# Designing a minibinder against a carrier domain-containing protein

The target is a carrier domain-containing protein from Alphaproteobacteria.

Target sequence: MTNEDIMTLIAQETGIAPEKLHPEATLTTLDISSIDLVSVLFEIEDRYGVEIQPEDIPPDSTLQQLIDRIAASAKA

Starting binder sequence: PPHETEAERERRVLARAERAAALIEIFRPGLSRLTYEEIIERLRARLEEVRSAPDAHSPRGRDAALTYEFLIGIYERKAQ

This is the structural model for those sequences.
Amino acid sequence: MTNEDIMTLIAQETGIAPEKLHPEATLTTLDISSIDLVSVLFEIEDRYGVEIQPEDIPPDSTLQQLIDRIAASAKA
Amino acid sequence: PPHETEAERERRVLARAERAAALIEIFRPGLSRLTYEEIIERLRARLEEVRSAPDAHSPRGRDAALTYEFLIGIYERKAQ
């Protein structure tokens, strides 16, 4: 699973245009719905068997931090 | 997973729903600021999408539907 794969999934599940998904933007700045975030994490769990814990995603996370957390969990 | 009982499946899916609820509550004040009723509405829409999907009857589709059902129940109790 690459960072590009994760970014593509985020774009698909949130409906946010890929050019607006800047790695340095916070999740709140991107106006990502918490329901859309849950959908992303469900897809990652289903595709890769990765369970992201709530404490791993601080509210002020950037998009890049989220992607890094997911990618790090998948390496196990 | 092979050899999973129905009770084990339900516990696994409930735990998934509980993690999802925790994530929603972490982000709810900073994202969207949805009321519990608005969250339930969106979860029901997602459940309907899952039930209408081509893979709805697969193990993955059934788990997804059950996850949203548990999550809706969690938020219905919060809204009381």

All structures and outcomes here come from computational predictions of the binding interface, not from measurements.

## Helix 1 and its neighbours

Trial 1 applies Ile24Leu + Arg42Gln to the starting design, our first template, and the pair is predicted to be neutral. In binder helix 1, Leu24 lies against target Ser34, Ile35 and Val38, just as isoleucine does. In helix 2, Gln42 keeps the arginine's contact with target Ile35. Both replacements appear to do the old jobs without adding anything, and the template is unchanged.

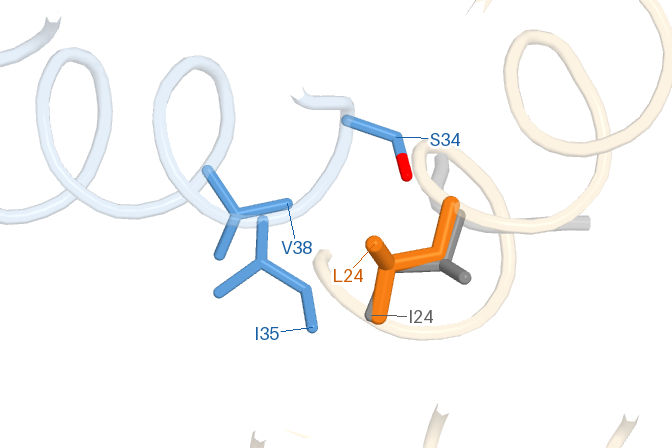
Ile24Leu, with the old side chain in gray, the new one in orange, and target Ser34, Ile35 and Val38 in blue. Each close-up shows one of several predicted models, with close polar atoms joined by dashes; the text counts only contacts that most of the models share.

Trial 2, Leu23Met + Ser32Pro, comes out level with the template in the prediction. Binder Met23 retains target Leu41 and Pro54 while exchanging Ile57 for Val38, plausibly an even trade of nonpolar surface. In the loop after helix 1, Ser32 has no stable partner, and proline only grazes target Ile32 and Ser33. Neither mutation is kept.

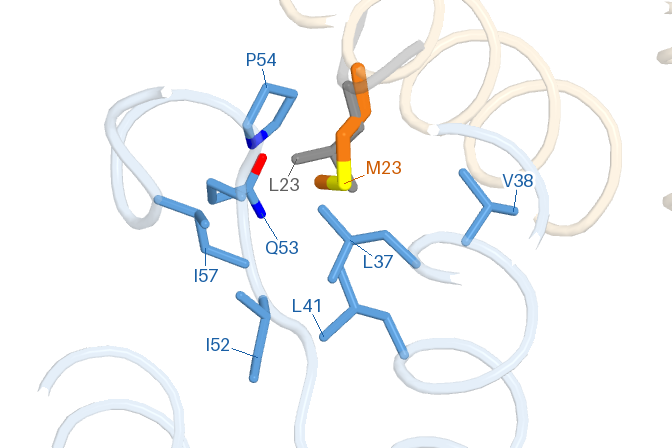
Leu23Met among target residues including Val38, Leu41, Pro54 and Ile57.

In trial 3, Arg16Leu makes no appreciable difference in silico. The helix 1 arginine forms salt bridges with target Glu45 and Asp46, rests on Phe42 and hydrogen-bonds to its backbone. Leucine offers only nonpolar contact, with target Leu41 and Phe42, and other binder contacts around Phe42 are reshuffled. The new packing may offset the lost polar bonds, and the template keeps Arg16.

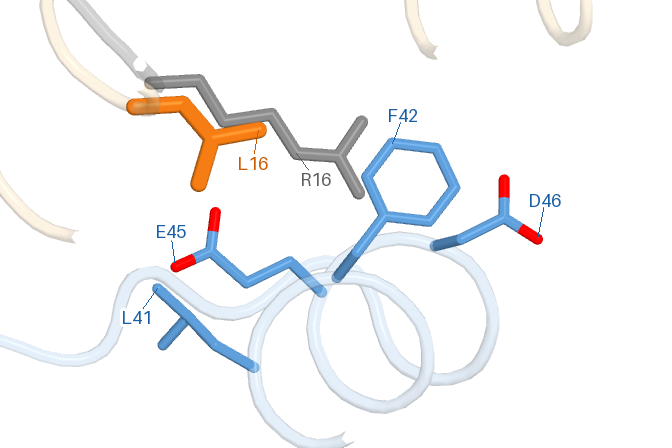
Arg16Leu beside target Leu41, Phe42, Glu45 and Asp46.

## Around the loop and helix 2

Trial 4 introduces Arg19Gln + Ser32His, which outperforms the template in silico. Binder position 19, in helix 1, gives up salt bridges with target Glu45 and Glu51 and settles against Phe42. In the loop, His32 touches and hydrogen-bonds to target Asp31, while its backbone pairs with that of target Ile32. Binder Ile24 also gains a backbone hydrogen bond to target Ser34, although Arg16 loses its bridge to target Glu45. Either mutation could be responsible, and both enter the template.

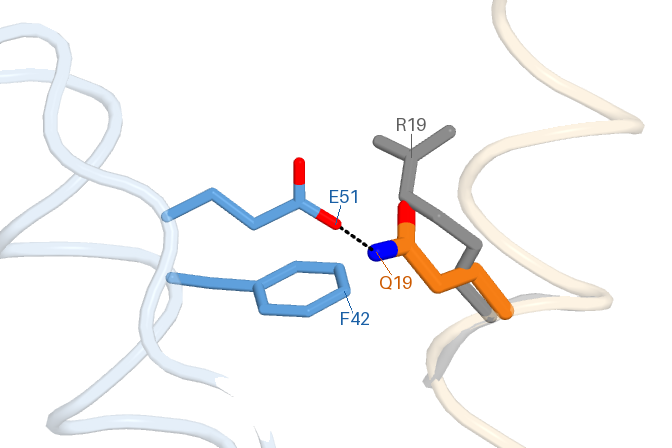
Arg19Gln near target Phe42 and Glu51, with the old binder superimposed on the new pose.

Trial 5, His32Ser + Glu49Lys, comes out far ahead in the prediction and becomes the template. The restored serine holds the hydrogen bond to target Asp31 but loses the backbone pairing with target Ile32. Binder position 49, in helix 2, has no lasting target contact as either residue, so the contacts do not explain the gain. Reversing its charge might suit this acidic target at longer range, but the mutation is not tested alone.

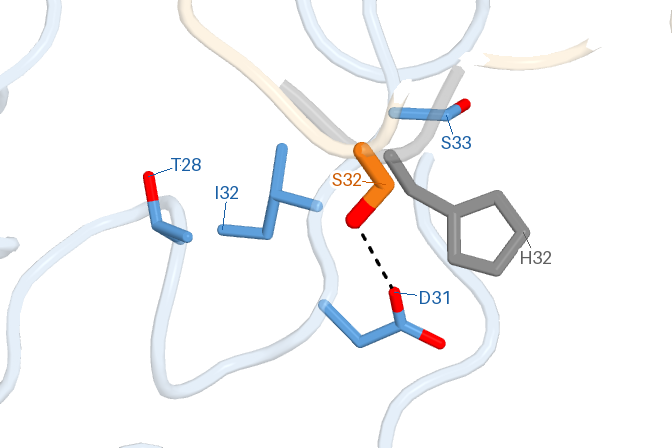
His32Ser next to target Thr28, Asp31, Ile32 and Ser33.

Trial 6 tests Tyr36Asn, which is predicted to be deleterious and is discarded. Neither side chain at this helix 2 position steadily touches the target, and a new contact between binder Leu31 and target Ser33 offers no obvious explanation. The tyrosine may instead help support the binder's own fold.

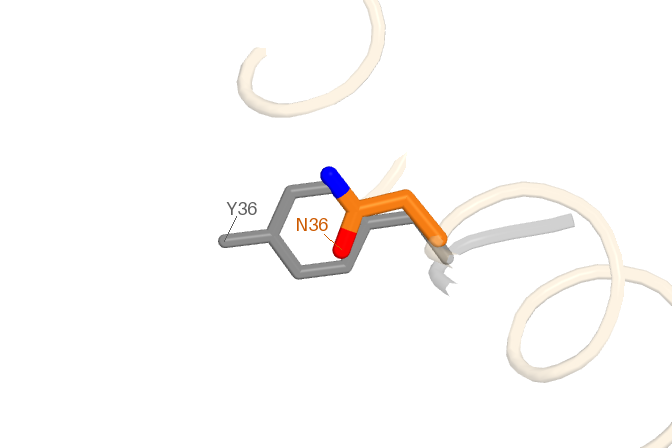
Tyr36Asn, with no target residue near enough to be drawn.

## The surface around target Ile35 and Val38

In trial 7, Leu23Phe + Phe27Val underperforms the template in silico. Binder Phe27, in helix 1, spans target Ser34, Leu37, Val38, Leu41, Pro54 and Ile57, whereas valine reaches only Ser34 and Pro54. The new ring at binder position 23 picks up target Leu37, Leu41 and Gln53 but leaves Phe42. Moving the aromatic group back one helical turn apparently fails to compensate, and the pair is dropped.

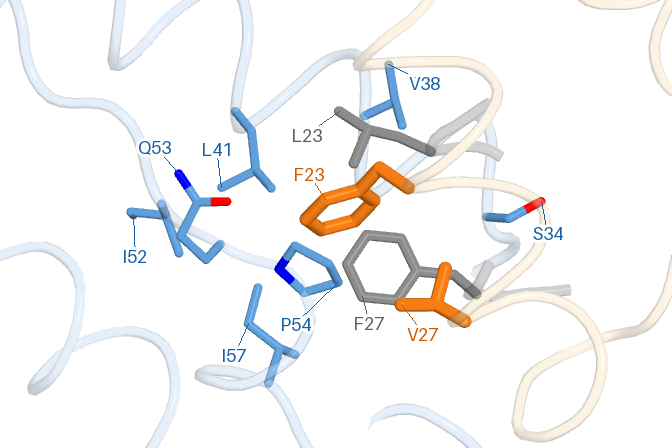
Leu23Phe + Phe27Val facing target residues including Ser34, Val38, Leu41, Pro54 and Ile57.

With Arg46Lys, trial 8 comes out behind in the prediction. From helix 2, arginine forms a salt bridge with target Asp36, hydrogen-bonds to Ser39 and the Glu13 backbone, and leans on Ile35. Lysine preserves only the Ile35 contact. Positive charge alone seems insufficient, probably because arginine's broad guanidinium group can serve several partners at once. Arg46 stays.

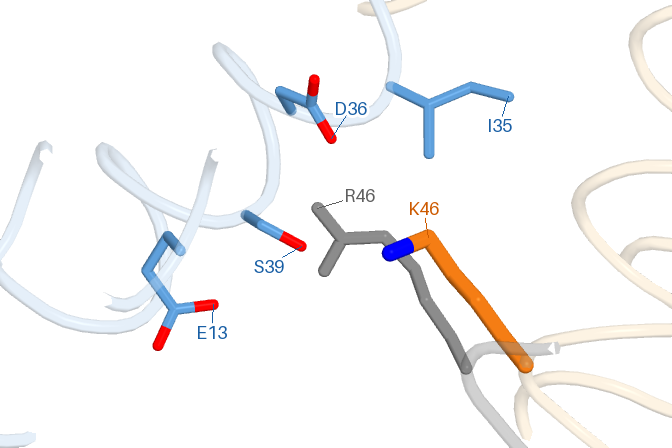
Arg46Lys with target Glu13, Ile35, Asp36 and Ser39.

Trial 9, Ile24Lys + Arg60Asn, is predicted to be strongly deleterious and is not kept. The variant cannot be placed reliably on the target, so its contacts are unknown. In the template, binder Ile24 sits against target Ser34, Ile35 and Val38, and Arg60 in helix 3 forms a salt bridge with target Glu43. Putting a charge on a largely nonpolar patch, removing the bridge, or both could account for the loss.

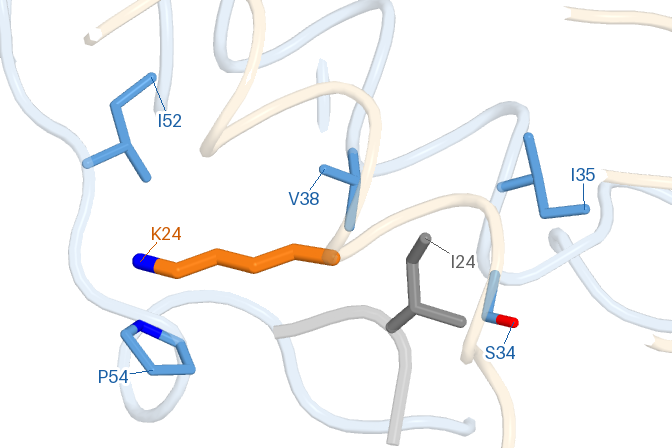
Ile24Lys, with the variant superimposed on the earlier pose, near target residues including Ser34, Ile35 and Val38.

Trial 10 makes the single mutation Phe27Leu and underperforms by a wide margin in silico. Leucine still meets target Ser34, Leu37 and Pro54, but no longer Val38, Leu41 or Ile57. A new salt bridge between binder Arg42 and target Asp36 does not rescue the design. This site seems to need the ring's size and shape as well as its hydrophobicity, and the template retains Phe27.

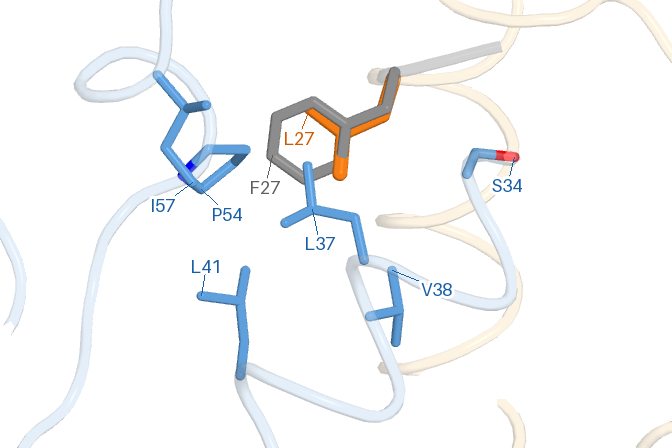
Phe27Leu against target Ser34, Leu37, Val38, Leu41, Pro54 and Ile57.

In trial 11, Ala20Glu is predicted to be beneficial and joins the template. The helix 1 alanine touches only target Phe42, while glutamate extends to Val38 as well. No salt bridge appears, so the gain may come from the methylene groups of the longer side chain, which can cover nonpolar surface while leaving the carboxylate in water.

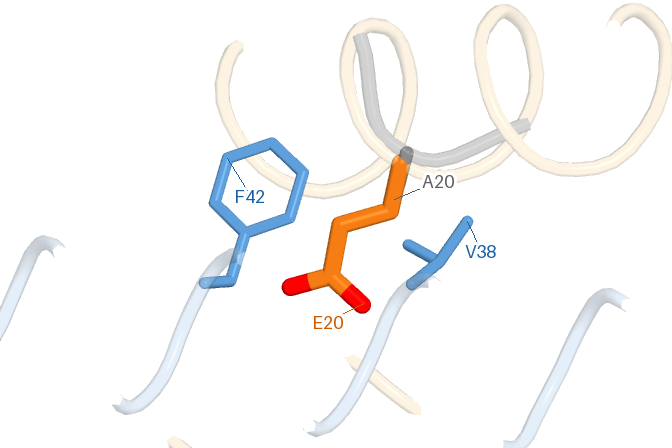
Ala20Glu alongside target Val38 and Phe42.

## The junction of helix 1 and the loop

Trial 12, Leu31Val, falls far behind the updated template in the prediction. The binder's loop leucine nestles against target Leu27, Ser34 and Leu37. Valine loses all of these and touches Ser33 instead, while binder Ile24 stops packing against target Ser34. The shorter, beta-branched side chain probably cannot reach the target's leucines, and Leu31 remains.

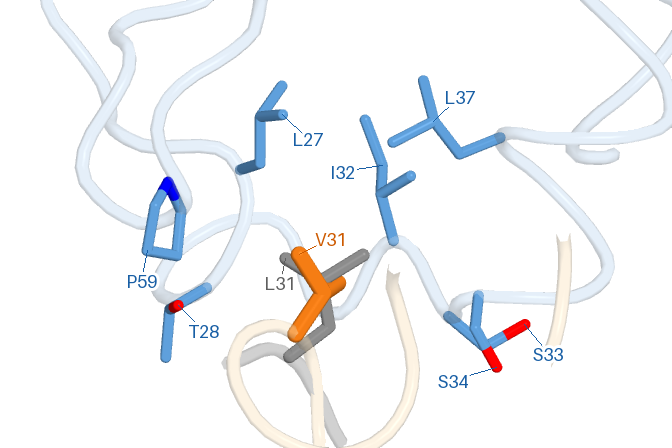
Leu31Val among target residues including Leu27, Ser33, Ser34 and Leu37.

Trial 13 repeats Phe27Leu, now with Glu20 present, and the mutation is again predicted to be strongly deleterious. Contact with target Val38, Leu41 and Ile57 disappears from this position as before, and binder Leu43 also parts from target Ile35. The extra packing from Glu20 apparently cannot substitute for the ring, and the template stands.

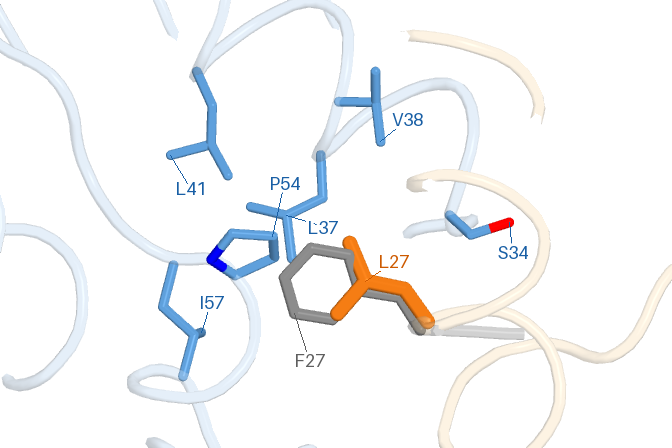
Phe27Leu in trial 13, with target Ser34, Leu37, Val38, Leu41, Pro54 and Ile57.

## Along the face of helix 1

Trial 14 combines Leu23Ile + Phe27Met and greatly underperforms in silico. Binder Ile23 keeps target Val38 and Phe42 and adds Pro54. Met27 reaches target Leu37, Pro54 and Ile57 but misses Ser34, Val38 and Leu41. Given the Phe27Leu results, the missing ring is the likelier cause, though isoleucine may contribute. Neither mutation is carried forward.

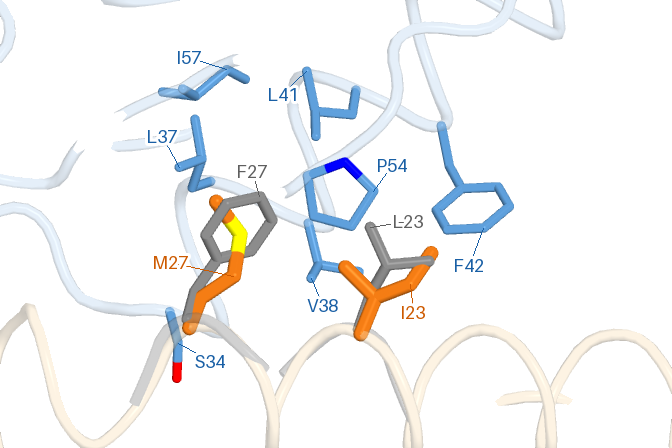
Leu23Ile + Phe27Met with target Ser34, Leu37, Val38, Leu41, Phe42, Pro54 and Ile57.

In trial 15, Arg16Ile + Phe27Gln comes out far behind in the prediction and is set aside. Binder Ile16 has no stable target contact, forfeiting the arginine's packing on Phe42 and its salt bridge with Asp46. Gln27 hydrogen-bonds to the backbone of target Pro54 and Ile57 but no longer covers Val38 or Leu41. These polar bonds seem a poor exchange for aromatic packing, although the effects of the two mutations cannot be separated.

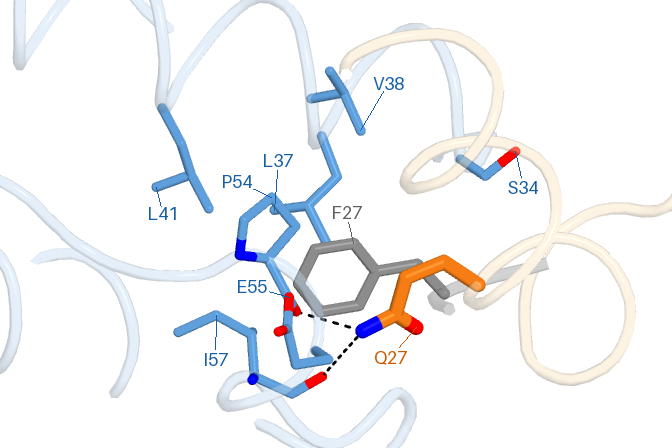
Phe27Gln near target residues including Ser34, Leu37, Val38, Leu41, Pro54 and Ile57.

Trial 16, Arg16Met + Ile24Gln, is predicted to be highly deleterious, leaving the template unchanged. No trustworthy arrangement of the complex emerges. Methionine cannot form binder Arg16's salt bridge with target Asp46, and glutamine brings a polar amide to where Ile24 meets target Ile35 and Val38. Because Arg16Leu is neutral on the starting design, and the Ile24Lys variant also defies placement, suspicion falls on position 24, though no trial isolates it.

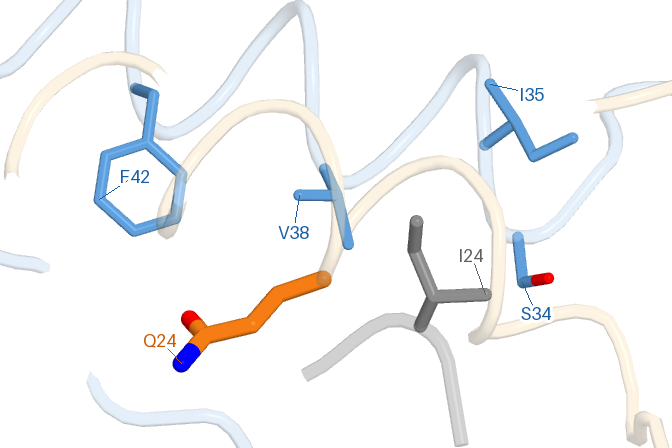
Ile24Gln, with the variant superimposed on the earlier pose, beside target Ser34, Ile35, Val38 and Phe42.

## The interface as a whole

The best design is the template from trial 11, which comes out far ahead of the starting design in the prediction. It carries Arg19Gln + Ala20Glu + Glu49Lys, position 32 having returned to serine.

Final binder sequence: PPHETEAERERRVLARAEQEAALIEIFRPGLSRLTYEEIIERLRARLEKVRSAPDAHSPRGRDAALTYEFLIGIYERKAQ

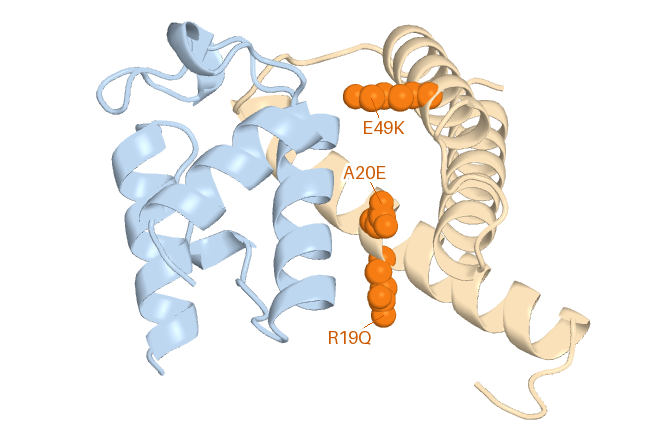
The final complex, with the target in pale blue, the binder in pale orange and the side chains that differ from the start as orange spheres.

The predictions favor a binder that covers the target's nonpolar surface with closely fitting side chains. The clearest preference is for phenylalanine at binder position 27, spanning target Leu37, Val38, Leu41, Pro54 and Ile57. Position 31 favors leucine, which is long enough to reach target Leu27 and Leu37. Position 24 suits isoleucine or leucine against target Ile35 and Val38, and position 23 accepts leucine or methionine. At position 20, glutamate does better than alanine beside target Val38 and Phe42.

Around this core, the predictions favor arginine at binder position 46 for its bonds to target Glu13, Asp36 and Ser39. Other salt bridges seem more dispensable, since designs lacking those of binder Arg16 or Arg19 can hold level or improve. Gln19 and Lys49 are worth retaining, although each arrives with a second mutation, and so is Tyr36, despite its lack of steady target contact. The changes to avoid are smaller or nonaromatic residues at binder position 27, valine at 31, lysine at 46 and, probably, polar or charged side chains at 24.